Designing a nanobody against a PepSY domain-containing protein

The target is a PepSY domain-containing protein from Betaproteobacteria.

Target sequence: MHTTLRLISALLLLSAAGAATAGPTCTNEPESQWIPEAEMTKRFQALGYKDDVKKLHVSKGKCWEIYGTDKQGRKVEVYFHPITGAIAEENVKN

Starting nanobody, numbered sequentially rather than by an antibody scheme: EVQLLESGGGEVQPGGSLRLSCAASGSTIRGETLSWYRQAPGKQREWVSTILEGDVTLYAESVKGRFTISRDNAKNTLYLQMSSLRAEDTAVYYCARIEPGRAPPSHAEFYWGQGTLVTVKP

Predicted complex (target, then binder):
């Protein structure tokens, strides 16, 4: 594997609009190599999130994006890397 | 650098069993995410099973109930116990260690073994 990617720094103007961001970039590997939805739900629960998943889907960045509730009862949006099962990003909502 | 070496592949009859091993060197496997993948001739490499921290195990639907992933931290070795083998399980099996990228953590670094061939006779 070669690591030949330069960092691109872009200064973006922060708009006041509450537009949703695309979230993280996870993988460009084929879905045949992914941990599938049902097993990702099992992963979510094993990390101690509540068993009340509201939504689970593939994000634009090719992550599993799960809406649910954390241990403290906060609403969360959690992005999982479909290959590693690792949390790529977690956002507390409302 | 992490190195992975698969072994235990071979030729078996339908319904037979094999245990694959993946010996790791260069760092401990304790608490790491480790996976098995397989690639049959002419097909894309597909996910088979993952073991996560806390020894949570995940399986592809096609192998659930027939394959068991496990690890032995003392031997720094990952296992895949395969039973009730079928012709469609014929493939080169790869173990993989996957580490989070340095920054951002959403990236993954794959470390693959060379693979071990499992052939289930028709």
């Amino acid at each position: 594997m070669h690591t030949t990617l330069r960092l691109i720094s872009a200064l973006l103007l922060l708009s006041a609009a509450g537009a949703a961001t695309a979230g993280p970039t996870c993988t460009n590997e084929p879905e045949s190599q992914w941990i599938p939805e049902a097993e990702m739900t099992k992963r979510f629960q094993a990390l101690g999130y509540k068993d009340d998943v509201k939504k689970l889907h593939v994000s634009k960045g090719k992550c599993w994006e799960i809406y649910g509730t954390d241990k403290q009862g906060r609403k969360v949006e959690v992005y999982f890397h479909p290959i590693t099962g690792a949390i790529a990003e977690e956002n507390v909502k409302n | 650098e992490v190195q992975l070496l698969e072994s235990g592949g071979g030729e078996v009859q339908p319904g037979g069993s094999l245990r694959l091993s993946c010996a790791a060197s260069g760092s401990t496997i304790r608490g790491e995410t480790l996976s098995w993948y397989r690639q049959a001739p002419g097909k894309q490499r597909e996910w088979v099973s993952t073991i996560l921290e806390g020894d949570v195990t995940l399986y592809a639907e096609s192998v659930k109930g027939r394959f068991t992933i496990s690890r032995d931290n003392a031997k720094n070795t990952l296992y895949l116990q395969m039973s009730s083998l079928r012709a469609e399980d014929t493939a080169v099996y790869y173990c993989a260690r996957i580490e989070p990228g340095r920054a951002p953590p959403s990236h993954a670094e794959f470390y693959w073994g060379q693979g071990t061939l499992v052939t289930v006779k028709p």

Every structure and outcome here is computed, and none has been confirmed by experiment.

Problem. In the starting binder, our first reference, CDR2 Leu58 rests against target Ile35, Glu39 and Lys42. In CDR3, Ile98 meets target Ile83 and Thr84, and Ala108 meets target His81. Is L58Y+I98L+A108S predicted to favour binding?

Solution. No, it is strongly unfavourable. The mutant cannot be placed reliably on the target, so there are no contacts to show which replacement is responsible.

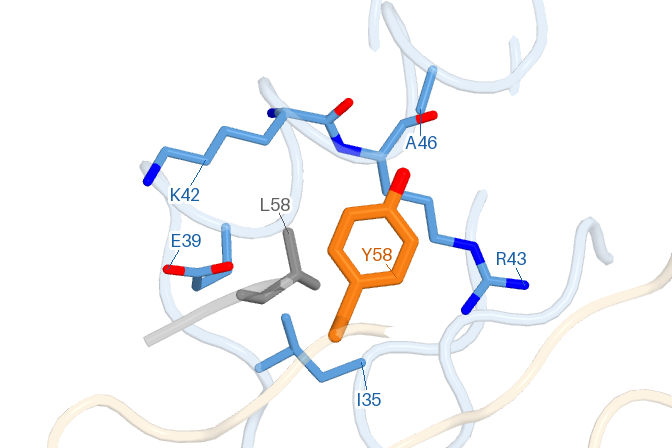
L58Y near target Ile35, Glu39 and Lys42, with the old side chain gray, the new one orange and target residues blue. These views use one predicted model apiece and draw its polar contacts as dashes; the text goes by what most predictions agree on, which may be fewer bonds.

Problem. CDR2 Leu52 lies against target Arg43, which binder Glu53 only grazes. CDR3 Ser106 brushes target Pro24, Thr25 and Cys26. Does L52V+E53D+S106E give the target a stronger predicted partner?

Solution. No, a roughly equivalent one, and the reference stays. The valine still meets target Arg43, and the aspartate forms a salt bridge with it. The glutamate contacts target Thr27 and Asn28, with a backbone hydrogen bond to the latter. Stripping water from these charged groups may offset the gains.

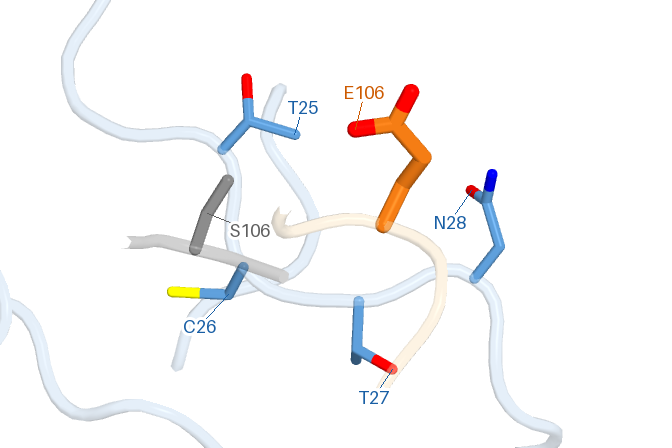
S106E near target Thr27 and Asn28, with the old binder laid onto the new pose.

Problem. CDR2 Val56 touches target Ala46, and binder Tyr59 makes a backbone hydrogen bond to target Glu39. Does the V56F+Y59F version have improved predicted binding?

Solution. Yes, greatly improved, and it becomes the reference. Binder Phe56 spans Lys42, Arg43 and Ala46 on a target helix, while binder Phe59 keeps the backbone bond. A ring covering the hydrocarbon stems of lysine and arginine probably explains the gain, although neither replacement is tested alone.

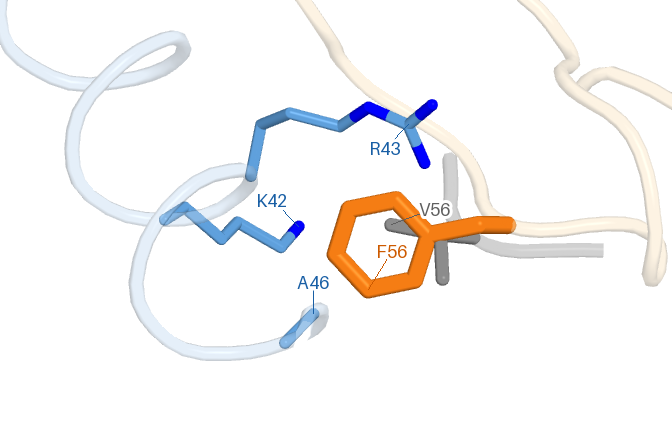
V56F beside target Lys42, Arg43 and Ala46.

Problem. In CDR2, Leu52 meets target Arg43, Phe56 covers target Lys42, Arg43 and Ala46, and Leu58 meets target Ile35, Glu39 and Lys42. Is L52F+F56A+L58F a favourable change for modelled binding?

Solution. It is about neutral and is not kept. Binder Ala56 has no lasting contact, but Phe52 reaches target Arg43 and Gly85, and binder Phe58 covers target Glu39, Lys42 and Arg43. The new rings may compensate for the one removed.

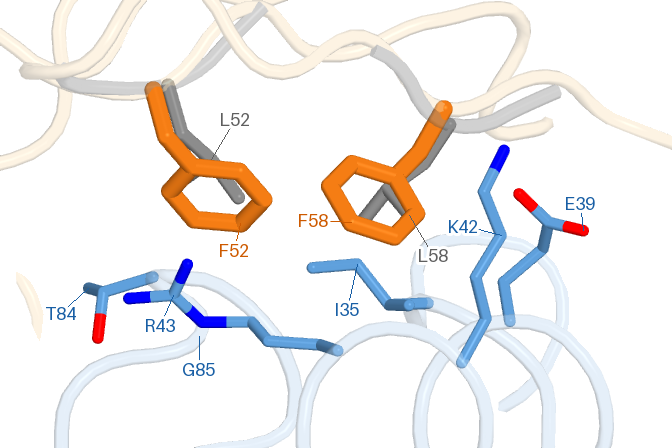
L58F and L52F among target Glu39, Lys42, Arg43 and Gly85.

Problem. The CDR2 leucines at 52 and 58 together contact target Ile35, Glu39, Lys42 and Arg43, and binder Phe59 bonds through its backbone to target Glu39. Is L52I+L58I+F59M expected to make a stronger partner?

Solution. No, a much weaker one, with no dependable bound arrangement. Isoleucine branches nearer the backbone than leucine and might fit poorly here, but no contacts are available to support that idea.

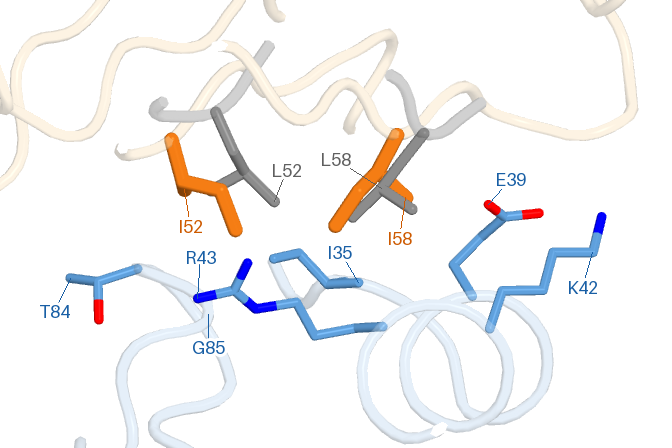
L58I and L52I near target Ile35, Glu39, Lys42 and Arg43.

Problem. CDR1 Thr33 grazes target Thr84. Binder Phe59 and Ser106 make backbone hydrogen bonds to target Glu39 and Thr27, respectively. Does T33Y+F59R+S106L improve predicted binding?

Solution. No, it declines. The tyrosine reaches target Thr84 and Ala86, but the leucine makes only glancing contacts. The arginine forms a salt bridge with target Glu39 while sitting near the like charge of target Lys42. The binder shifts, and its residues 56 to 58 release that lysine, perhaps through repulsion.

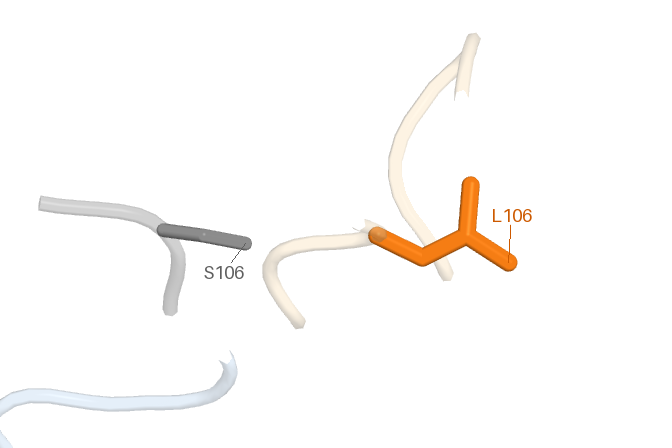
S106L with the old binder laid onto the new pose and no target residue close enough to draw.

Problem. Binder Phe56 and Leu58 cover the target helix around Lys42, and binder Ser106 pairs with the backbone of target Thr27. Is F56W+L58N+S106Y predicted to be favourable?

Solution. No, unfavourable. The binder shifts: the tryptophan lands on target Pro36 and Glu39, the asparagine hardly engages, and the tyrosine meets target Pro24 and Thr25. Framework Arg45 and Trp47 lose their backbone bonds to target Ser32. A larger ring beside a small polar residue may match the helix poorly.

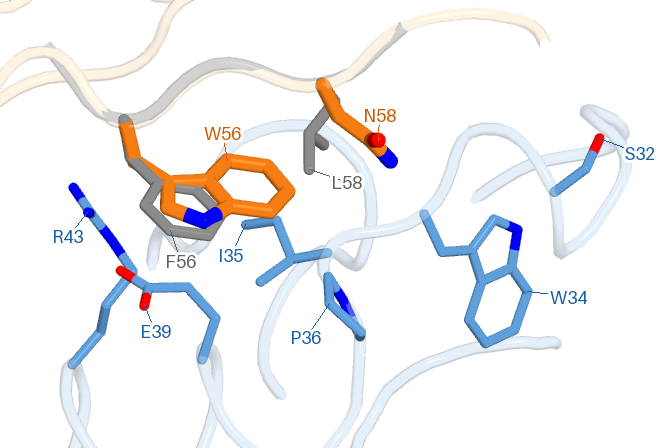
F56W and L58N near target Trp34, Pro36 and Glu39, with the old binder laid onto the new pose.

Problem. Binder Thr33 skims target Thr84, binder Phe56 covers target Lys42, Arg43 and Ala46, and binder Ser106 bonds to target Thr27. Does T33Y+F56M+S106Y make a stronger predicted partner?

Solution. No, a comparable one, so the reference stands. Methionine keeps the ring's contacts, suggesting that hydrophobic reach matters more there than aromaticity. Binder Tyr33 meets target Thr84 and Ala86, while binder Tyr106 touches target Pro24 and makes backbone bonds to Thr25 and His81.

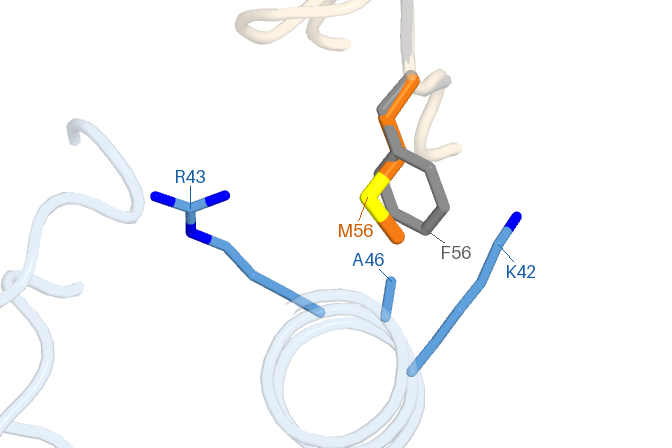
F56M beside target Lys42, Arg43 and Ala46.

Problem. CDR2 Thr50 lightly touches target Ile35, binder Phe59 bonds to target Glu39, and CDR3 Arg102 has no consistent partner. Does the T50Y+F59D+R102H version have improved computed binding?

Solution. No, it declines sharply, and no trustworthy complex emerges. The tyrosine could crowd target Ile35, or the aspartate could repel target Glu39, but without contacts both are conjecture.

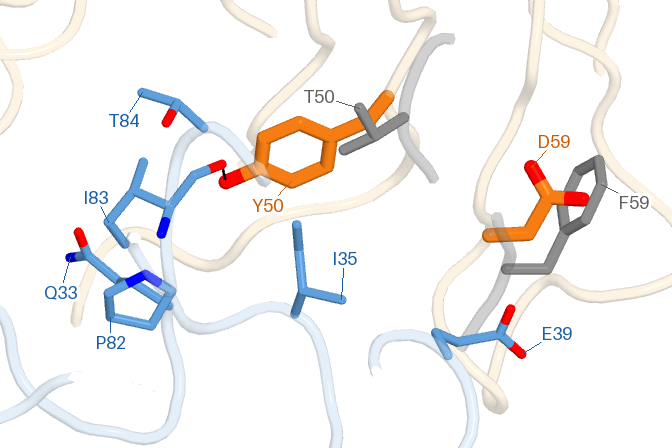
T50Y and F59D near target Ile35, Glu39 and Ile83.

Problem. In CDR3, Pro100 makes no lasting contact, Pro105 brushes target Thr25 and Asn28, and Ser106 bonds to the backbone of target Thr27. Is P100L+P105N+S106M favourable for predicted binding?

Solution. Yes, favourable, and all three replacements enter the reference. The leucine settles against target His81 and Thr84, while the asparagine only skims target Thr25. The methionine meets target Ala88 and makes backbone bonds to Thr25 and His81. Binder Pro104 also pairs with the backbone of target Thr25. Removing the prolines may let the loop bring its new hydrophobic side chains onto the surface.

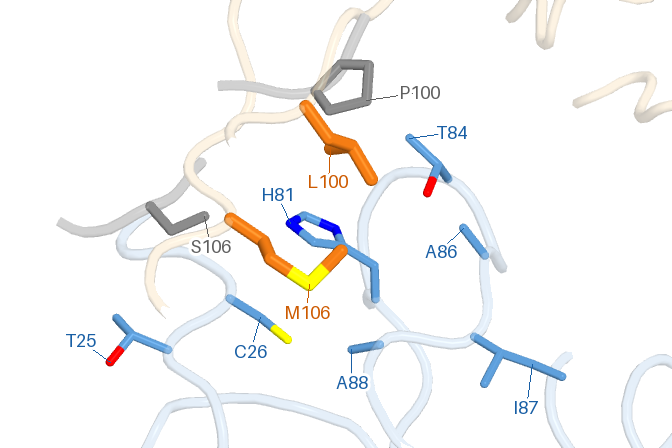
S106M and P100L among target Thr25, His81, Thr84 and Ala88.

Problem. Binder Phe59 bonds to target Glu39. In CDR3, His107 grazes target Thr25 and Cys26, and Phe110 rests on target Glu29 and Ile83. Is F59M+H107W+F110P expected to give a stronger partner?

Solution. No, a far weaker one that sits differently on the target. The tryptophan reaches target Ala88, but the methionine merely brushes target Gln33 and the proline holds nothing. Losing either phenylalanine, or constraining the backbone with proline, could unseat the binder.

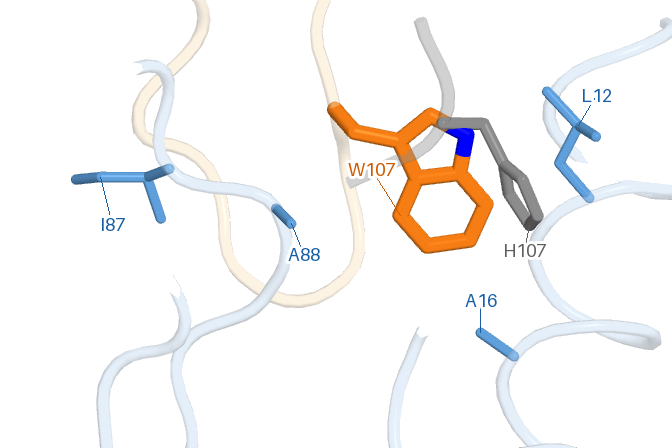
H107W near target Ile87 and Ala88, with the old binder laid onto the new pose.

Problem. CDR3 Ala103 has no regular contact, while binder Phe110 spans target Glu29 and Ile83. Does A103V+F110L improve modelled binding?

Solution. No, it declines. The valine only grazes target Ala88, and the leucine keeps target Glu29 but loses Ile83. The smaller side chain probably cannot bridge both residues as the ring does.

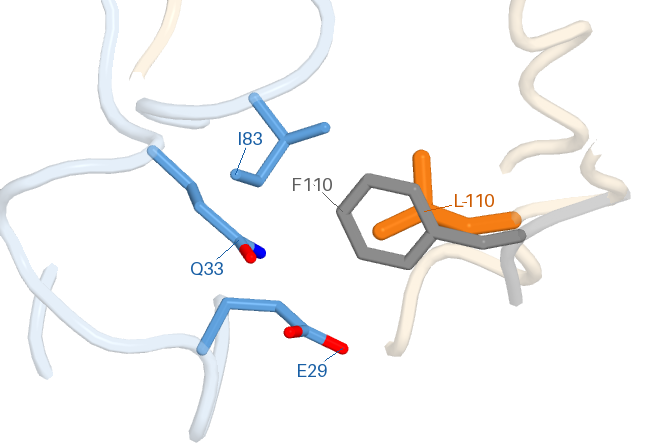
F110L near target Glu29, Gln33 and Ile83, with the old binder laid onto the new pose.

Problem. Binder Phe56 covers target Lys42, Arg43 and Ala46, and binder Leu100 meets target His81 and Thr84. Is F56I+L100Y predicted to be a favourable change?

Solution. No, it is very unfavourable. Isoleucine retains only target Ala46, just as the starting valine does, and tyrosine trades target His81 for Ala86. Reduced helix coverage and the lost histidine contact may both contribute.

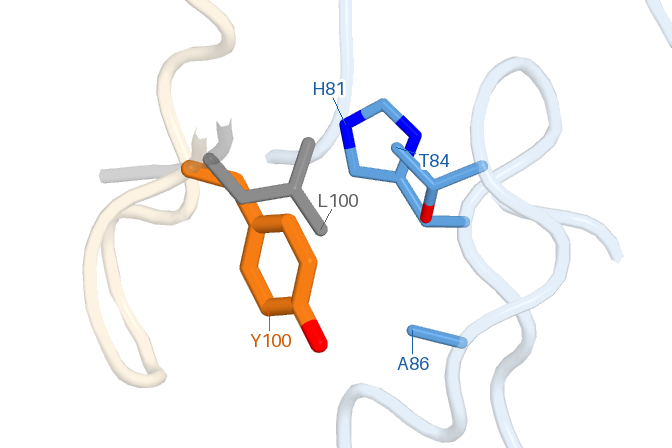
L100Y beside target His81, Thr84 and Ala86.

Problem. CDR2 Thr57 makes a backbone bond to target Lys42, binder Leu58 meets target Ile35, Glu39 and Lys42, and binder Leu100 meets target His81 and Thr84. Does T57E+L58R+L100V give a stronger predicted partner?

Solution. No, a much weaker one. Valine preserves the contacts at 100, but the glutamate disengages and the arginine turns to the backbone of target Ser32 and Trp34. Binder Leu52 loses target Arg43, and binder Phe56 loses target Lys42. The new charges seem to loosen CDR2 from the helix.

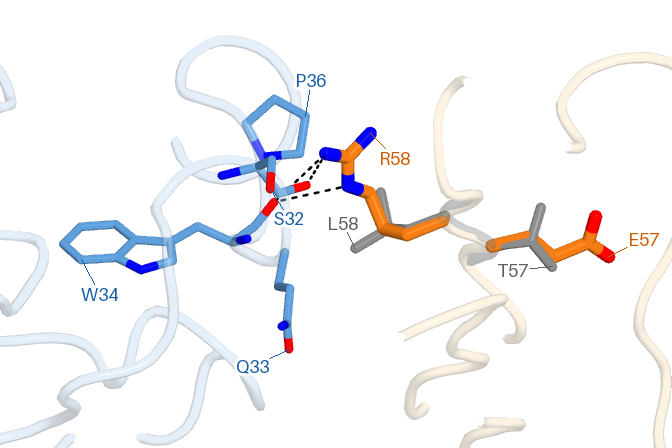
L58R and T57E near target Ser32, Trp34 and Pro36, with the old binder laid onto the new pose.

Problem. Binder Phe56 lies across target Lys42, Arg43 and Ala46. In CDR3, Leu100 meets target His81 and Thr84, and Asn105 skims target Thr25. Does F56I+L100V+N105S improve computed binding?

Solution. No, it falls steeply. Isoleucine only brushes the helix, valine keeps target His81 alone, and serine skims target Thr25 as before. The two side chains that branch close to the backbone probably lack the necessary reach.

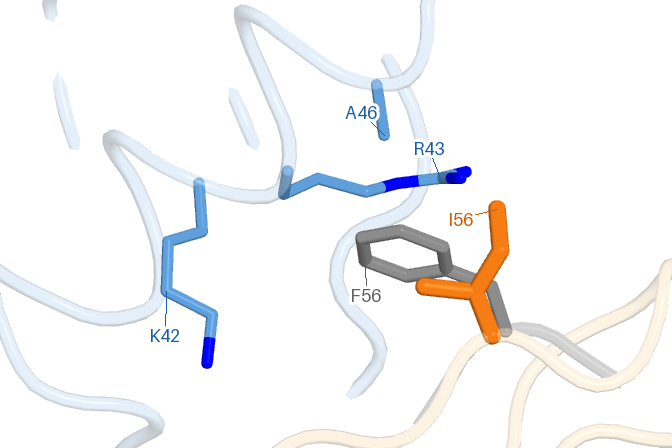
F56I beside target Lys42, Arg43 and Ala46.

Problem. Binder Leu52 leans on target Arg43, and binder Leu100 on target His81 and Thr84. Is L52S+L100Y favourable for modelled binding?

Solution. No, strongly unfavourable. Serine scarcely reaches target Arg43, and tyrosine again exchanges target His81 for Ala86. Binder Thr57 and Phe59 lose their backbone bonds to the helix. The leucine at 52 may help seat CDR2, though its loss cannot be separated from the tyrosine's arrival.

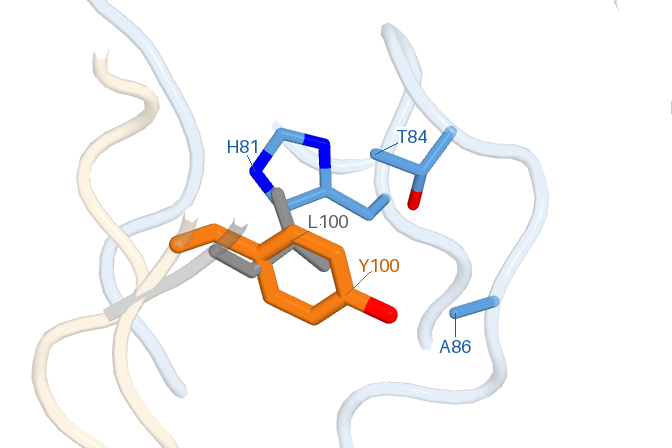
L100Y near target His81, Thr84 and Ala86.

Problem. Binder Thr33 now rests on target Thr84, binder Phe59 bonds to target Glu39, and CDR3 Ile98 contacts target Ile83 and Thr84. Is T33V+F59Y+I98F expected to make a stronger partner?

Solution. Yes, a stronger one, and it becomes the reference, with the starting tyrosine restored at 59. All three positions keep their partners, so the contacts alone do not explain the gain. Valine and phenylalanine may give target Ile83 and Thr84 a snugger nonpolar cover.

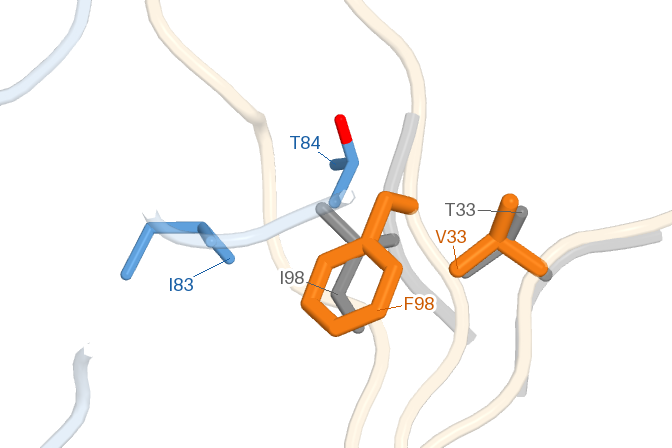
I98F and T33V beside target Ile83 and Thr84.

Problem. Binder Leu58 contacts target Ile35, Glu39 and Lys42, and binder Phe110 contacts target Glu29 and Ile83. Does the L58Y+F110K version have improved predicted binding?

Solution. No, it declines greatly. Lysine forms a salt bridge with target Glu29 but gives up Ile83, and tyrosine moves to the target stretch from Gln33 to Pro36. The shifted binder loses its framework backbone bonds to target Ser32. The salt bridge apparently cannot repay these losses.

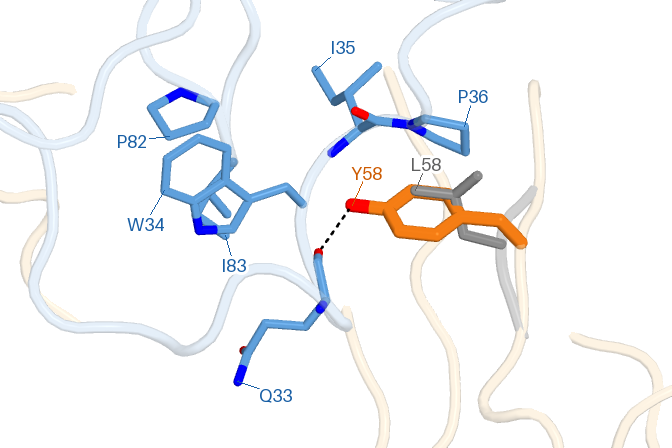
L58Y near target Gln33, Trp34, Ile35 and Pro36, with the old binder laid onto the new pose.

The best design overall carries T33V+V56F+I98F+P100L+P105N+S106M. It is predicted to bind far better than the starting nanobody, and its interface is modelled with confidence.

Final sequence: EVQLLESGGGEVQPGGSLRLSCAASGSTIRGEVLSWYRQAPGKQREWVSTILEGDFTLYAESVKGRFTISRDNAKNTLYLQMSSLRAEDTAVYYCARFELGRAPNMHAEFYWGQGTLVTVKP

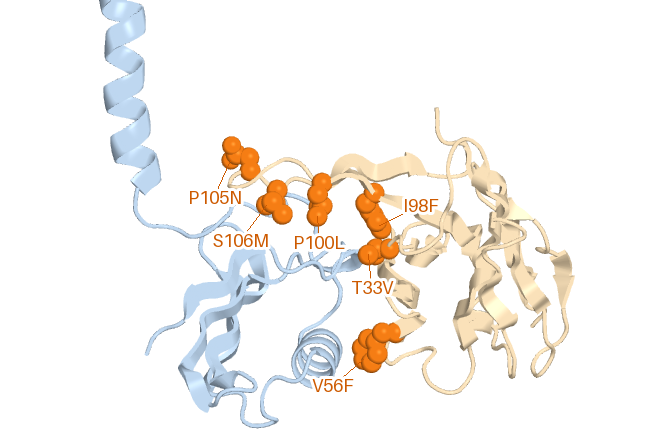
The whole final complex, with the target pale blue, the binder pale orange and side chains that differ from the start as orange spheres.

Against this target, the predictions favour a hydrophobic CDR2 face over the helix bearing target Glu39, Lys42, Arg43 and Ala46, despite its charges. That means leucine at binder 52 and 58 and phenylalanine at 56, where methionine appears tolerable. Binder Glu53 and Lys64 add salt bridges to target Arg43 and Glu39, respectively, and an aromatic residue at binder 59 keeps a backbone bond to that glutamate. Framework Tyr37, Arg45 and Trp47 hold the target stretch from Ser32 to Pro36.

Around target His81, Ile83, Thr84 and Ala88, the predictions favour nonpolar side chains of suitable size: valine at binder 33, phenylalanine at 98 and 110, leucine at 100 and methionine at 106, with the CDR3 backbone bonding to target Thr25.

They disfavour isoleucine at binder 56, polar or charged residues at 58, nonaromatic residues at 59, tyrosine or valine at 100, and removal of the ring at 110, although each warning comes from combined replacements. In these models, a new salt bridge is a poor trade for close hydrophobic contact.